Antibody Fv design against a polymerase beta nucleotidyltransferase domain

The target is a polymerase beta nucleotidyltransferase domain-containing protein from Roseobacteraceae.

Target sequence: MTRFEVLLEQRRQLHLKAAMAAWQTIHAQLASKGIEHELFGSLAKGDFREHSDIDLMILGKLTWEERAMVRRIAEDTASNAQVALDLFFAEDFNEKKILALLEH

Starting Fv, with heavy (HC) and light (LC) chains each numbered sequentially: VH: EVQLVESGGGLVQPGGSLRLSCAASGLILGFFSMSWVRQAPGKGLEWVSVFGVVGKKDNADSVKGRFTISRDNSKNTLYLQMNSLRAEDTAVYYCARQRYRGNFTVWGQGTTVTVSS VL: DIQMTQSPSSLSASVGDRVTITCRASQSIDDYLNWYQQKPGKAPKLLIYAADELASGVPSRFSGSGSGTDFTLTISSLQPEDFAIYYCQEGTGSSYRTTFGPGTKVDIK

Modelled complex:
Amino acid sequence: MTRFEVLLEQRRQLHLKAAMAAWQTIHAQLASKGIEHELFGSLAKGDFREHSDIDLMILGKLTWEERAMVRRIAEDTASNAQVALDLFFAEDFNEKKILALLEH
Amino acid sequence: EVQLVESGGGLVQPGGSLRLSCAASGLILGFFSMSWVRQAPGKGLEWVSVFGVVGKKDNADSVKGRFTISRDNSKNTLYLQMNSLRAEDTAVYYCARQRYRGNFTVWGQGTTVTVSS
Amino acid sequence: DIQMTQSPSSLSASVGDRVTITCRASQSIDDYLNWYQQKPGKAPKLLIYAADELASGVPSRFSGSGSGTDFTLTISSLQPEDFAIYYCQEGTGSSYRTTFGPGTKVDIK
Repeated sequence: MTRFEVLLEQRRQLHLKAAMAAWQTIHAQLASKGIEHELFGSLAKGDFREHSDIDLMILGKLTWEERAMVRRIAEDTASNAQVALDLFFAEDFNEKKILALLEH
Repeated sequence: EVQLVESGGGLVQPGGSLRLSCAASGLILGFFSMSWVRQAPGKGLEWVSVFGVVGKKDNADSVKGRFTISRDNSKNTLYLQMNSLRAEDTAVYYCARQRYRGNFTVWGQGTTVTVSS
Repeated sequence: DIQMTQSPSSLSASVGDRVTITCRASQSIDDYLNWYQQKPGKAPKLLIYAADELASGVPSRFSGSGSGTDFTLTISSLQPEDFAIYYCQEGTGSSYRTTFGPGTKVDIK
């Protein structure tokens, strides 16, 4: 492994650590409020890369207040960690689309 | 690579106890719904117990009151405490990641529990 | 709770045959029905979800159909690696509870 490849791998590991910490924070806050959710995409599969997003599906029906709270928690946490976030609310999609997104 | 590895199976007398473990690598168990599914020799699959992503637990009626699912996030390990074991609990026990609408997308290799005198 | 049945319990078929397996739920489960394949000594593998959606990496010879209470798994041209036991499974409701069918064994004729 070249010196460049070593440095690149170190940066990837730092970004993964930041993403995992952000995810743990989001998860803990959503879980404490009983908000069902499901992680998917590269982080869920264990192949997270430097420019990968956190992919998060929020399940169930939510009030407007709950949706606003979820957005604030997830987006602020991801922004503070400098990690990209794709946030989805299952109630906005039909079942086929939900399942297609979550297959990975 | 994502792997689930069950352990803790063995031979036990009726009325006895065992604790099964499911160690995960390549994923953090606490972020997903996780289930135990068992299969008696020559029989079909039977869902046993679930630890939901937000901490909700449930058991199949056949094991309710006898089995307790739990999770240790610091060890990234799921557990099934089995008490008051009966001959009909003899099976291969799998742990599996449960996705939306019950999809079991990742399975372990299973651990064998034999309840016999 | 929902009871699942499968038909037939076993069948024998030759490579190249079209195989059809049915699954019946005791009450409507809409399209929340999954199919799994299990080979001896191995864990099950997801084939079909949402009654008719092919899981990633599953060959196109597998297909699912149905809704409500009656569901079908079809293998259009049976291959040697398809000899296995097939299970249906319902995934209804907001709970994580689920029920598997009793299985259908597909053997070499």

All structures and binding effects here are computed predictions, not experimental measurements.

What does HC G30D, in CDR-H1, do to the starting design?

Prediction: The effect is positive, and this candidate becomes the running best. Glycine only grazes target H27, while aspartate lightly brushes W23, Q24 and H27. A side chain may help fill the space beside this target helix, though such faint contacts explain little.

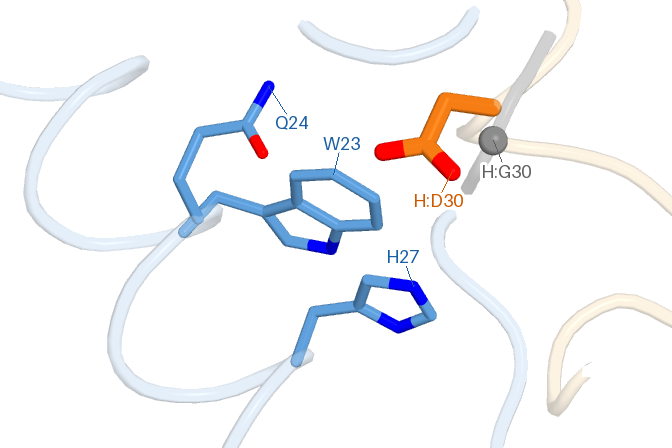
HC G30D near target W23, Q24 and H27, with the old side chain gray, the new one orange and target residues blue. Each close-up shows one of several predicted models, with close polar atoms joined by dashes; the description keeps to bonds found in a majority of the models.

What happens with HC V54F in CDR-H2 and HC Y100W in CDR-H3?

Prediction: The pair strongly destabilizes the modelled complex and is dropped. HC V54 rests against target A31 and E36. HC Y100 sits among target L59, I98, L99 and L102 and hydrogen-bonds to E95 and, through its backbone, to E38. The candidate has no reliable binding pose, so crowding at either site is only a guess.

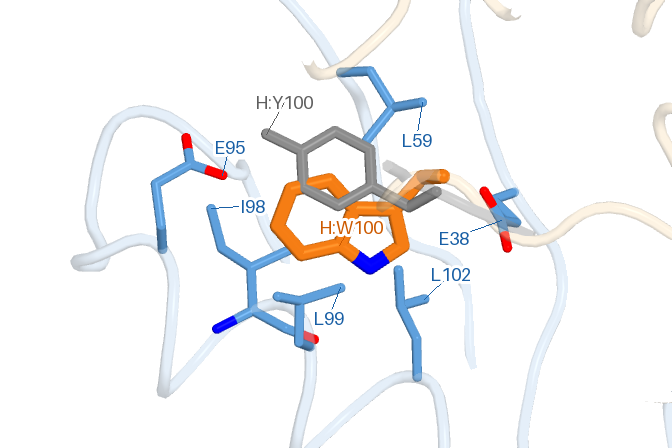
HC Y100W laid onto the earlier design's pose, with target E38, L59, E95, I98, L99 and L102.

How does HC F31L, in CDR-H1, fare together with HC V54Y?

Prediction: Computed affinity is far lower, and the running best stands. HC F31 lies against target M20, W23 and L39, a hydrophobic patch that leucine might fill less well. Again a large ring replaces HC V54 and the binder cannot be placed with confidence, but neither change is tested alone.

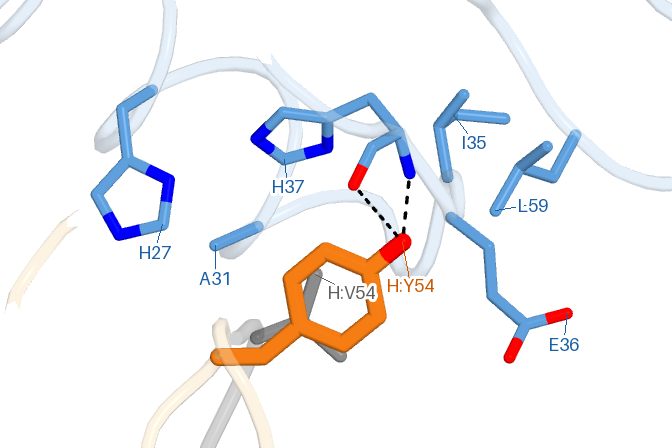
HC V54Y with target H27, A31, I35, E36, H37 and L59.

What follows from HC R99V in CDR-H3?

Prediction: The change is deleterious and is not kept. Arginine forms a salt bridge with target E38 and hydrogen-bonds to the backbone of L39 and L102. Valine only leans on L102, and the bond from LC Y32 to target E95 also disappears. The site seems to need arginine's reach and charge.

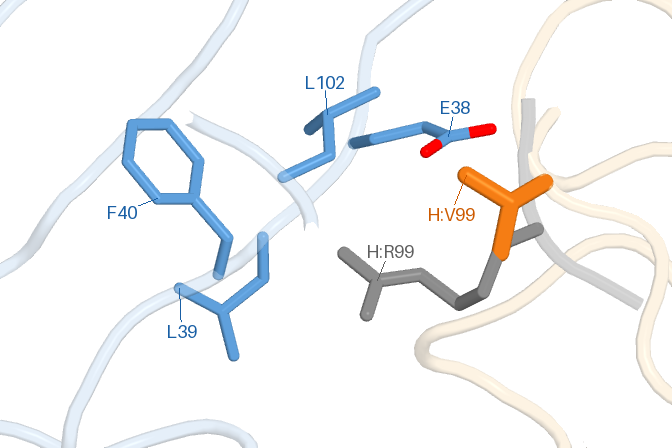
HC R99V with target E38, L39, F40 and L102.

And LC Y32D, in CDR-L1, with the framework change LC Y49W?

Prediction: The effect is strongly negative, so both are discarded. LC Y32 touches and hydrogen-bonds to target E95, whereas aspartate makes no lasting contact and may be repelled. Tryptophan at LC 49 keeps target L99 but loses E103. The two contributions cannot be separated.

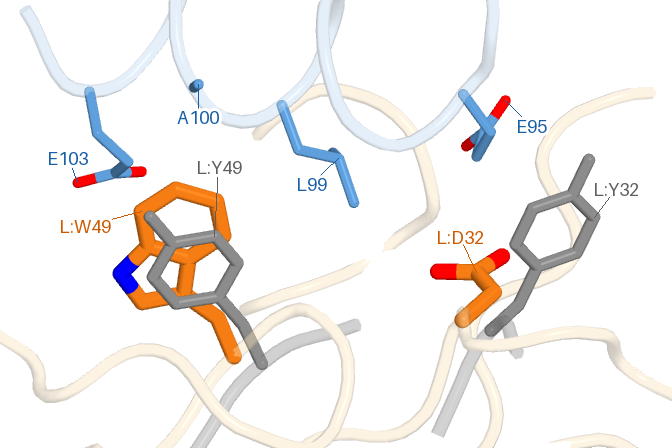
LC Y49W and LC Y32D with target E95, L99, A100 and E103.

What comes of HC F32Q in CDR-H1 plus LC D52K in CDR-L2?

Prediction: Much lower affinity is expected, and the running best is unchanged. HC F32 covers target A44, and LC D52 forms a salt bridge with target K96. The changes remove a ring and reverse a complementary charge. Either could matter, but the model gives no trustworthy pose to inspect.

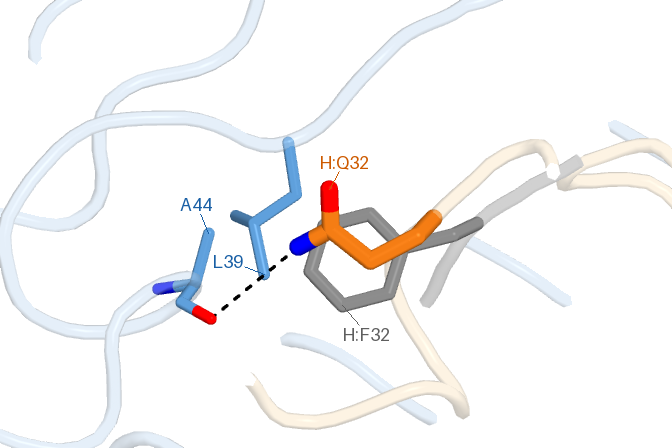
HC F32Q with target L39 and A44.

How does the complex respond to HC N103I in CDR-H3?

Prediction: The change is predicted to stabilize it, making this the new running best. Asparagine skims target L99 and E103, while isoleucine settles against the terminal H104. HC F31 also gains target L43 and A44, although LC Y49 loses E103. Added nonpolar contact may explain the benefit.

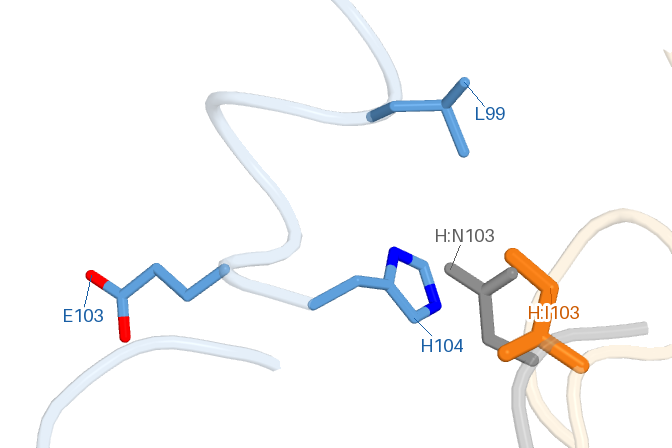
HC N103I with target L99, E103 and H104.

What is the effect of HC K56R in CDR-H2 with LC A50E in CDR-L2?

Prediction: The pair is about neutral and is not adopted. Neither residue at HC 56 holds a contact in these models. LC A50 has a backbone hydrogen bond to target K96, while glutamate instead touches L99 and approaches the like-charged E95. Gains and losses may cancel.

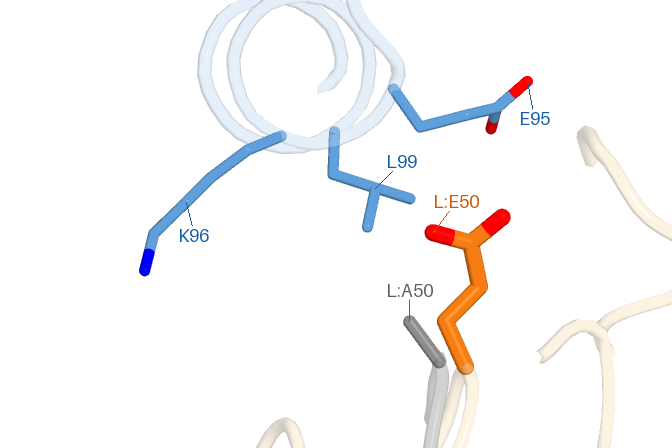
LC A50E with target E95, K96 and L99.

What does LC Y32F do?

Prediction: Computed affinity is essentially unchanged, and tyrosine stays. Phenylalanine gives up the hydrogen bond to target E95 but still lies against that residue, suggesting that the hydroxyl adds little.

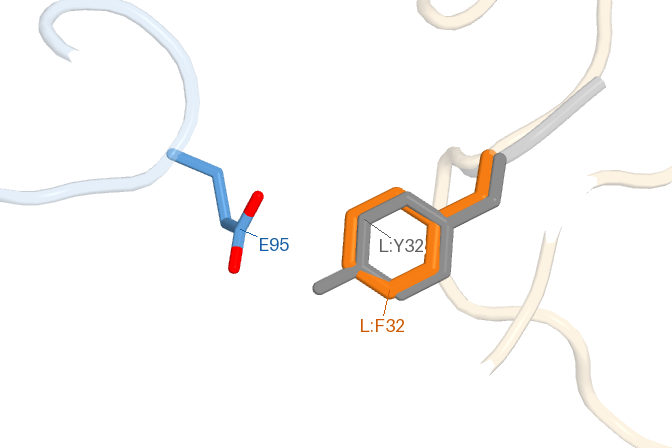
LC Y32F beside target E95.

What about HC I103N together with LC Y96G in CDR-L3?

Prediction: The combination is deleterious and is set aside. Restoring asparagine trades the contact with target H104 for a glancing one with L99. Glycine removes the ring contact and hydrogen bond that LC Y96 makes with target E36. Undoing the earlier gain probably contributes, so the cost of glycine alone is unknown.

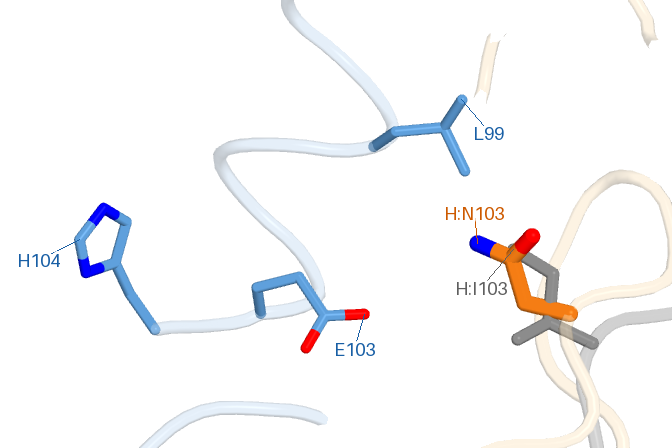
HC I103N with target L99, E103 and H104.

How does HC D30E compare with the running best?

Prediction: The effect is neutral, so aspartate is retained. In the running best, HC D30 rests against target W23. Glutamate does the same and adds a hydrogen bond to Q24, perhaps worth little because water competes for such bonds.

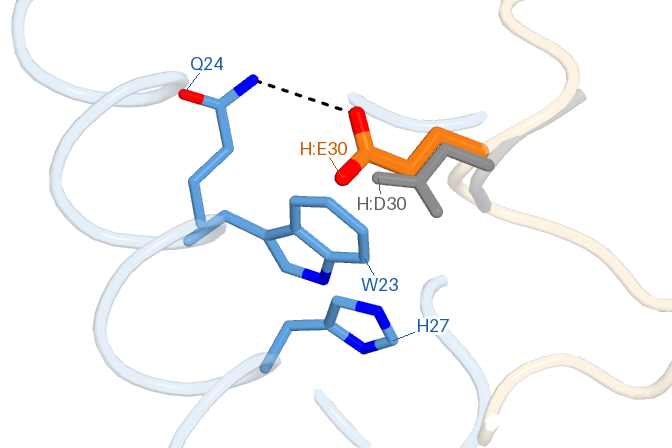
HC D30E with target W23, Q24 and H27.

What happens with HC F32I?

Prediction: Modelled affinity is lower, and phenylalanine stays. Isoleucine loses the contact with target A44. Its neighbor HC F31 leaves target L39 and L43 for Q24 and H27, while HC D30 trades W23 for a backbone bond to H27. The ring at HC 32 may help position the whole loop.

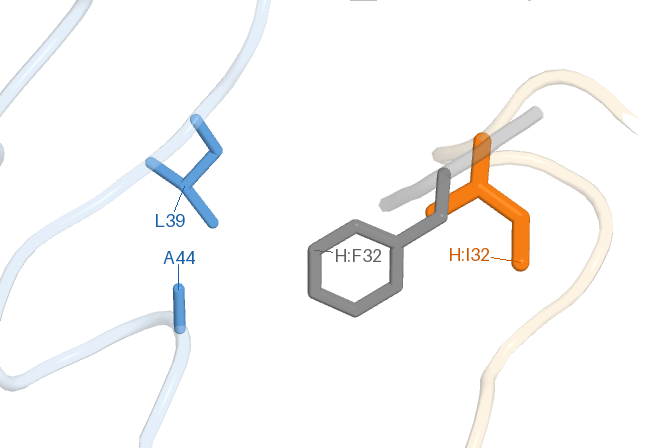
HC F32I with target L39 and A44.

Where does LC Y49E lead?

Prediction: It destabilizes the modelled complex and is rejected. Tyrosine lies against target L99 and H104. Glutamate keeps only L99 and brings a negative charge close to E103. The salt bridge from HC R99 to target E38 and the contact from HC Y100 to L99 also vanish, so repulsion may disturb the wider interface.

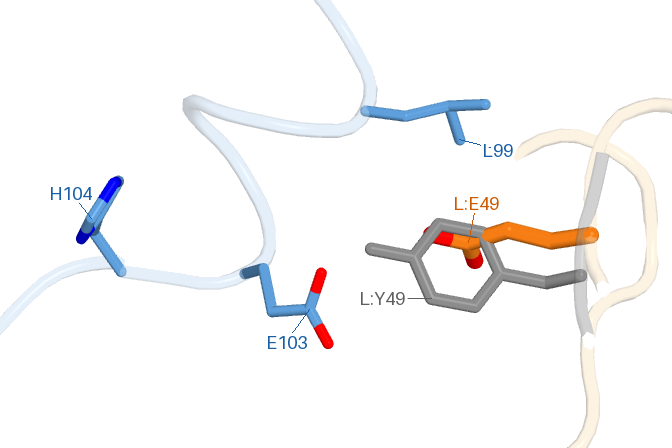
LC Y49E with target L99, E103 and H104.

What is the outcome of HC R99H?

Prediction: The effect is strongly negative, and arginine remains. Histidine hydrogen-bonds to target E38 and E103 and touches L99, but loses the E38 salt bridge, the bond to the L39 backbone and the H104 contact. Shorter and mostly uncharged, it apparently cannot replace arginine any more than valine can.

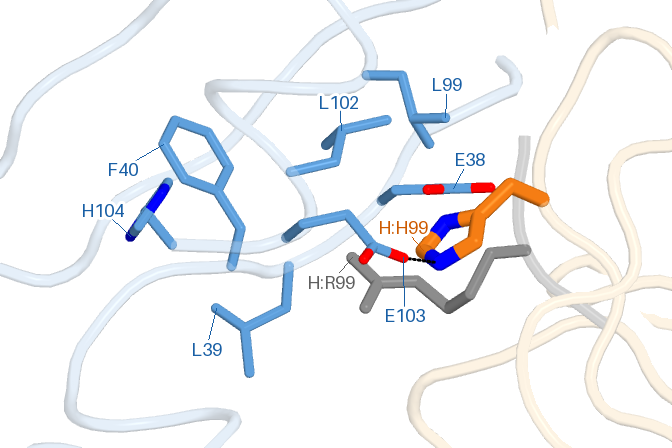
HC R99H with target E38, L39, F40, L99, L102, E103 and H104.

How does HC F32E fare?

Prediction: Lower affinity is predicted, leaving the running best in place. Contact with target A44 is lost, and HC D30 and F31 rearrange just as they do with isoleucine. Since a nonpolar and a charged replacement behave alike, the missing ring is the likely cause.

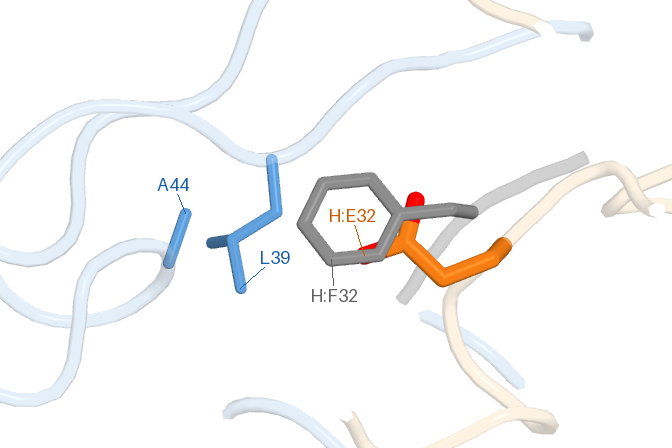
HC F32E with target L39 and A44.

What do HC V54T and HC Y100R do together?

Prediction: They are strongly deleterious, and neither is carried forward. Threonine keeps target A31 and E36 and adds a hydrogen bond to E36. Arginine gains a salt bridge with target E95 but loses I98 and L102, and HC F31 loses L43 and A44. The new polar bonds may not repay the lost hydrophobic contact, though neither change can be singled out.

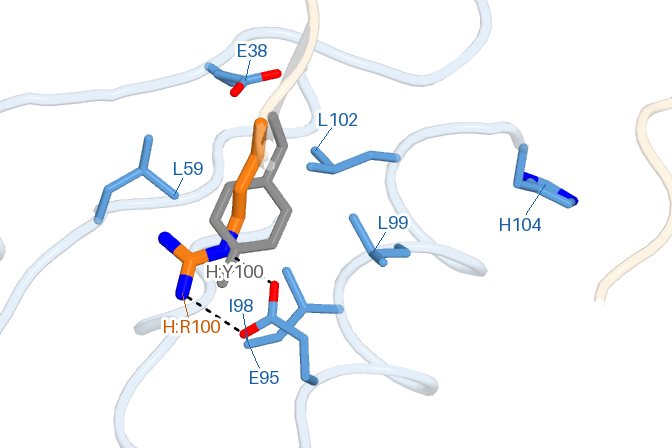
HC Y100R with target E38, L59, E95, I98, L99, L102 and H104.

What results from HC D30S?

Prediction: The effect is negative, so aspartate stays. Serine loses target W23 and only brushes Q24 and H27, while HC F31 lets go of L43 and A44. With aspartate and glutamate both ahead, and glycine also behind aspartate, this position seems to favor greater length, negative charge or both.

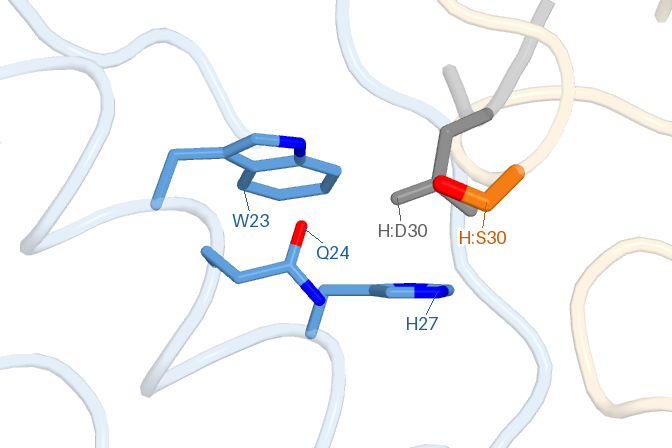
HC D30S with target W23, Q24 and H27.

What happens when HC F31W is combined with HC T105D in CDR-H3?

Prediction: Computed affinity is higher, and the candidate becomes the running best. Tryptophan keeps target M20, W23, L39 and L43 and exchanges A44 for Q24. Aspartate gives up threonine's faint contact with target H104. HC D30 trades target W23 for hydrogen bonding to H27, HC V54 gains G34, HC R97 bonds to the A44 backbone, and HC I28 loses M20. The larger ring may fill its patch better, but the credit belongs to the pair.

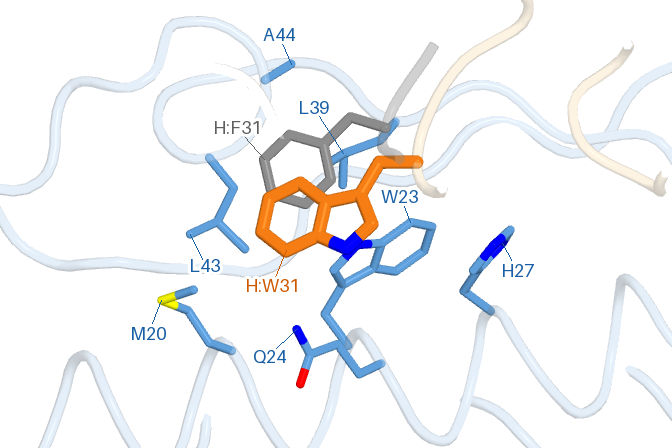
HC F31W with target M20, W23, Q24, H27, L39, L43 and A44.

Which design is best overall?

That last candidate, carrying HC G30D, F31W, N103I and T105D, has a confidently modelled interface and far higher predicted affinity than the start.

Final sequence: VH: EVQLVESGGGLVQPGGSLRLSCAASGLILDWFSMSWVRQAPGKGLEWVSVFGVVGKKDNADSVKGRFTISRDNSKNTLYLQMNSLRAEDTAVYYCARQRYRGIFDVWGQGTTVTVSS VL: DIQMTQSPSSLSASVGDRVTITCRASQSIDDYLNWYQQKPGKAPKLLIYAADELASGVPSRFSGSGSGTDFTLTISSLQPEDFAIYYCQEGTGSSYRTTFGPGTKVDIK

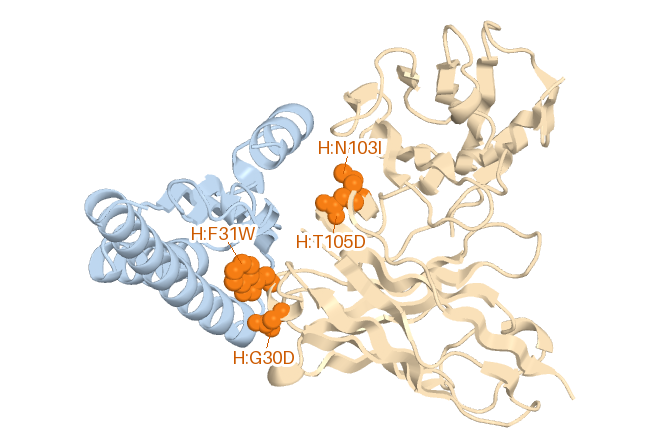
The whole final complex, with the target pale blue, the binder pale orange and side chains that differ from the start as orange spheres.

What does this target want from a binder?

The predictions favor aromatic rings on two largely hydrophobic surfaces. The best design covers target M20, W23, L39, L43 and A44 with HC W31 and F32, and target L59, I98, L99 and L102 with HC Y100 and LC Y49. The cases for HC F32 and LC Y49 rest on single changes, while HC 31 and 100 are varied only in pairs.

Target acids are met by positive charges and hydrogen-bond donors. HC R99 at E38 is the best supported. In the final model, HC R101 and LC Y32 meet E95, and HC K56 and LC Y96 meet E36, though phenylalanine serves about equally at LC 32. At the margins, the predictions favor aspartate or glutamate at HC 30 and isoleucine over asparagine at HC 103, even though HC I103 has no clear contact in the final model.

They argue against shortening HC R99, removing the ring at HC 32 and placing an acid at LC 49, near target E103. Paired changes also suggest caution with bulky rings at HC 54, replacements for HC Y100, an acid at LC 32 and a positive charge at LC 52, near target K96.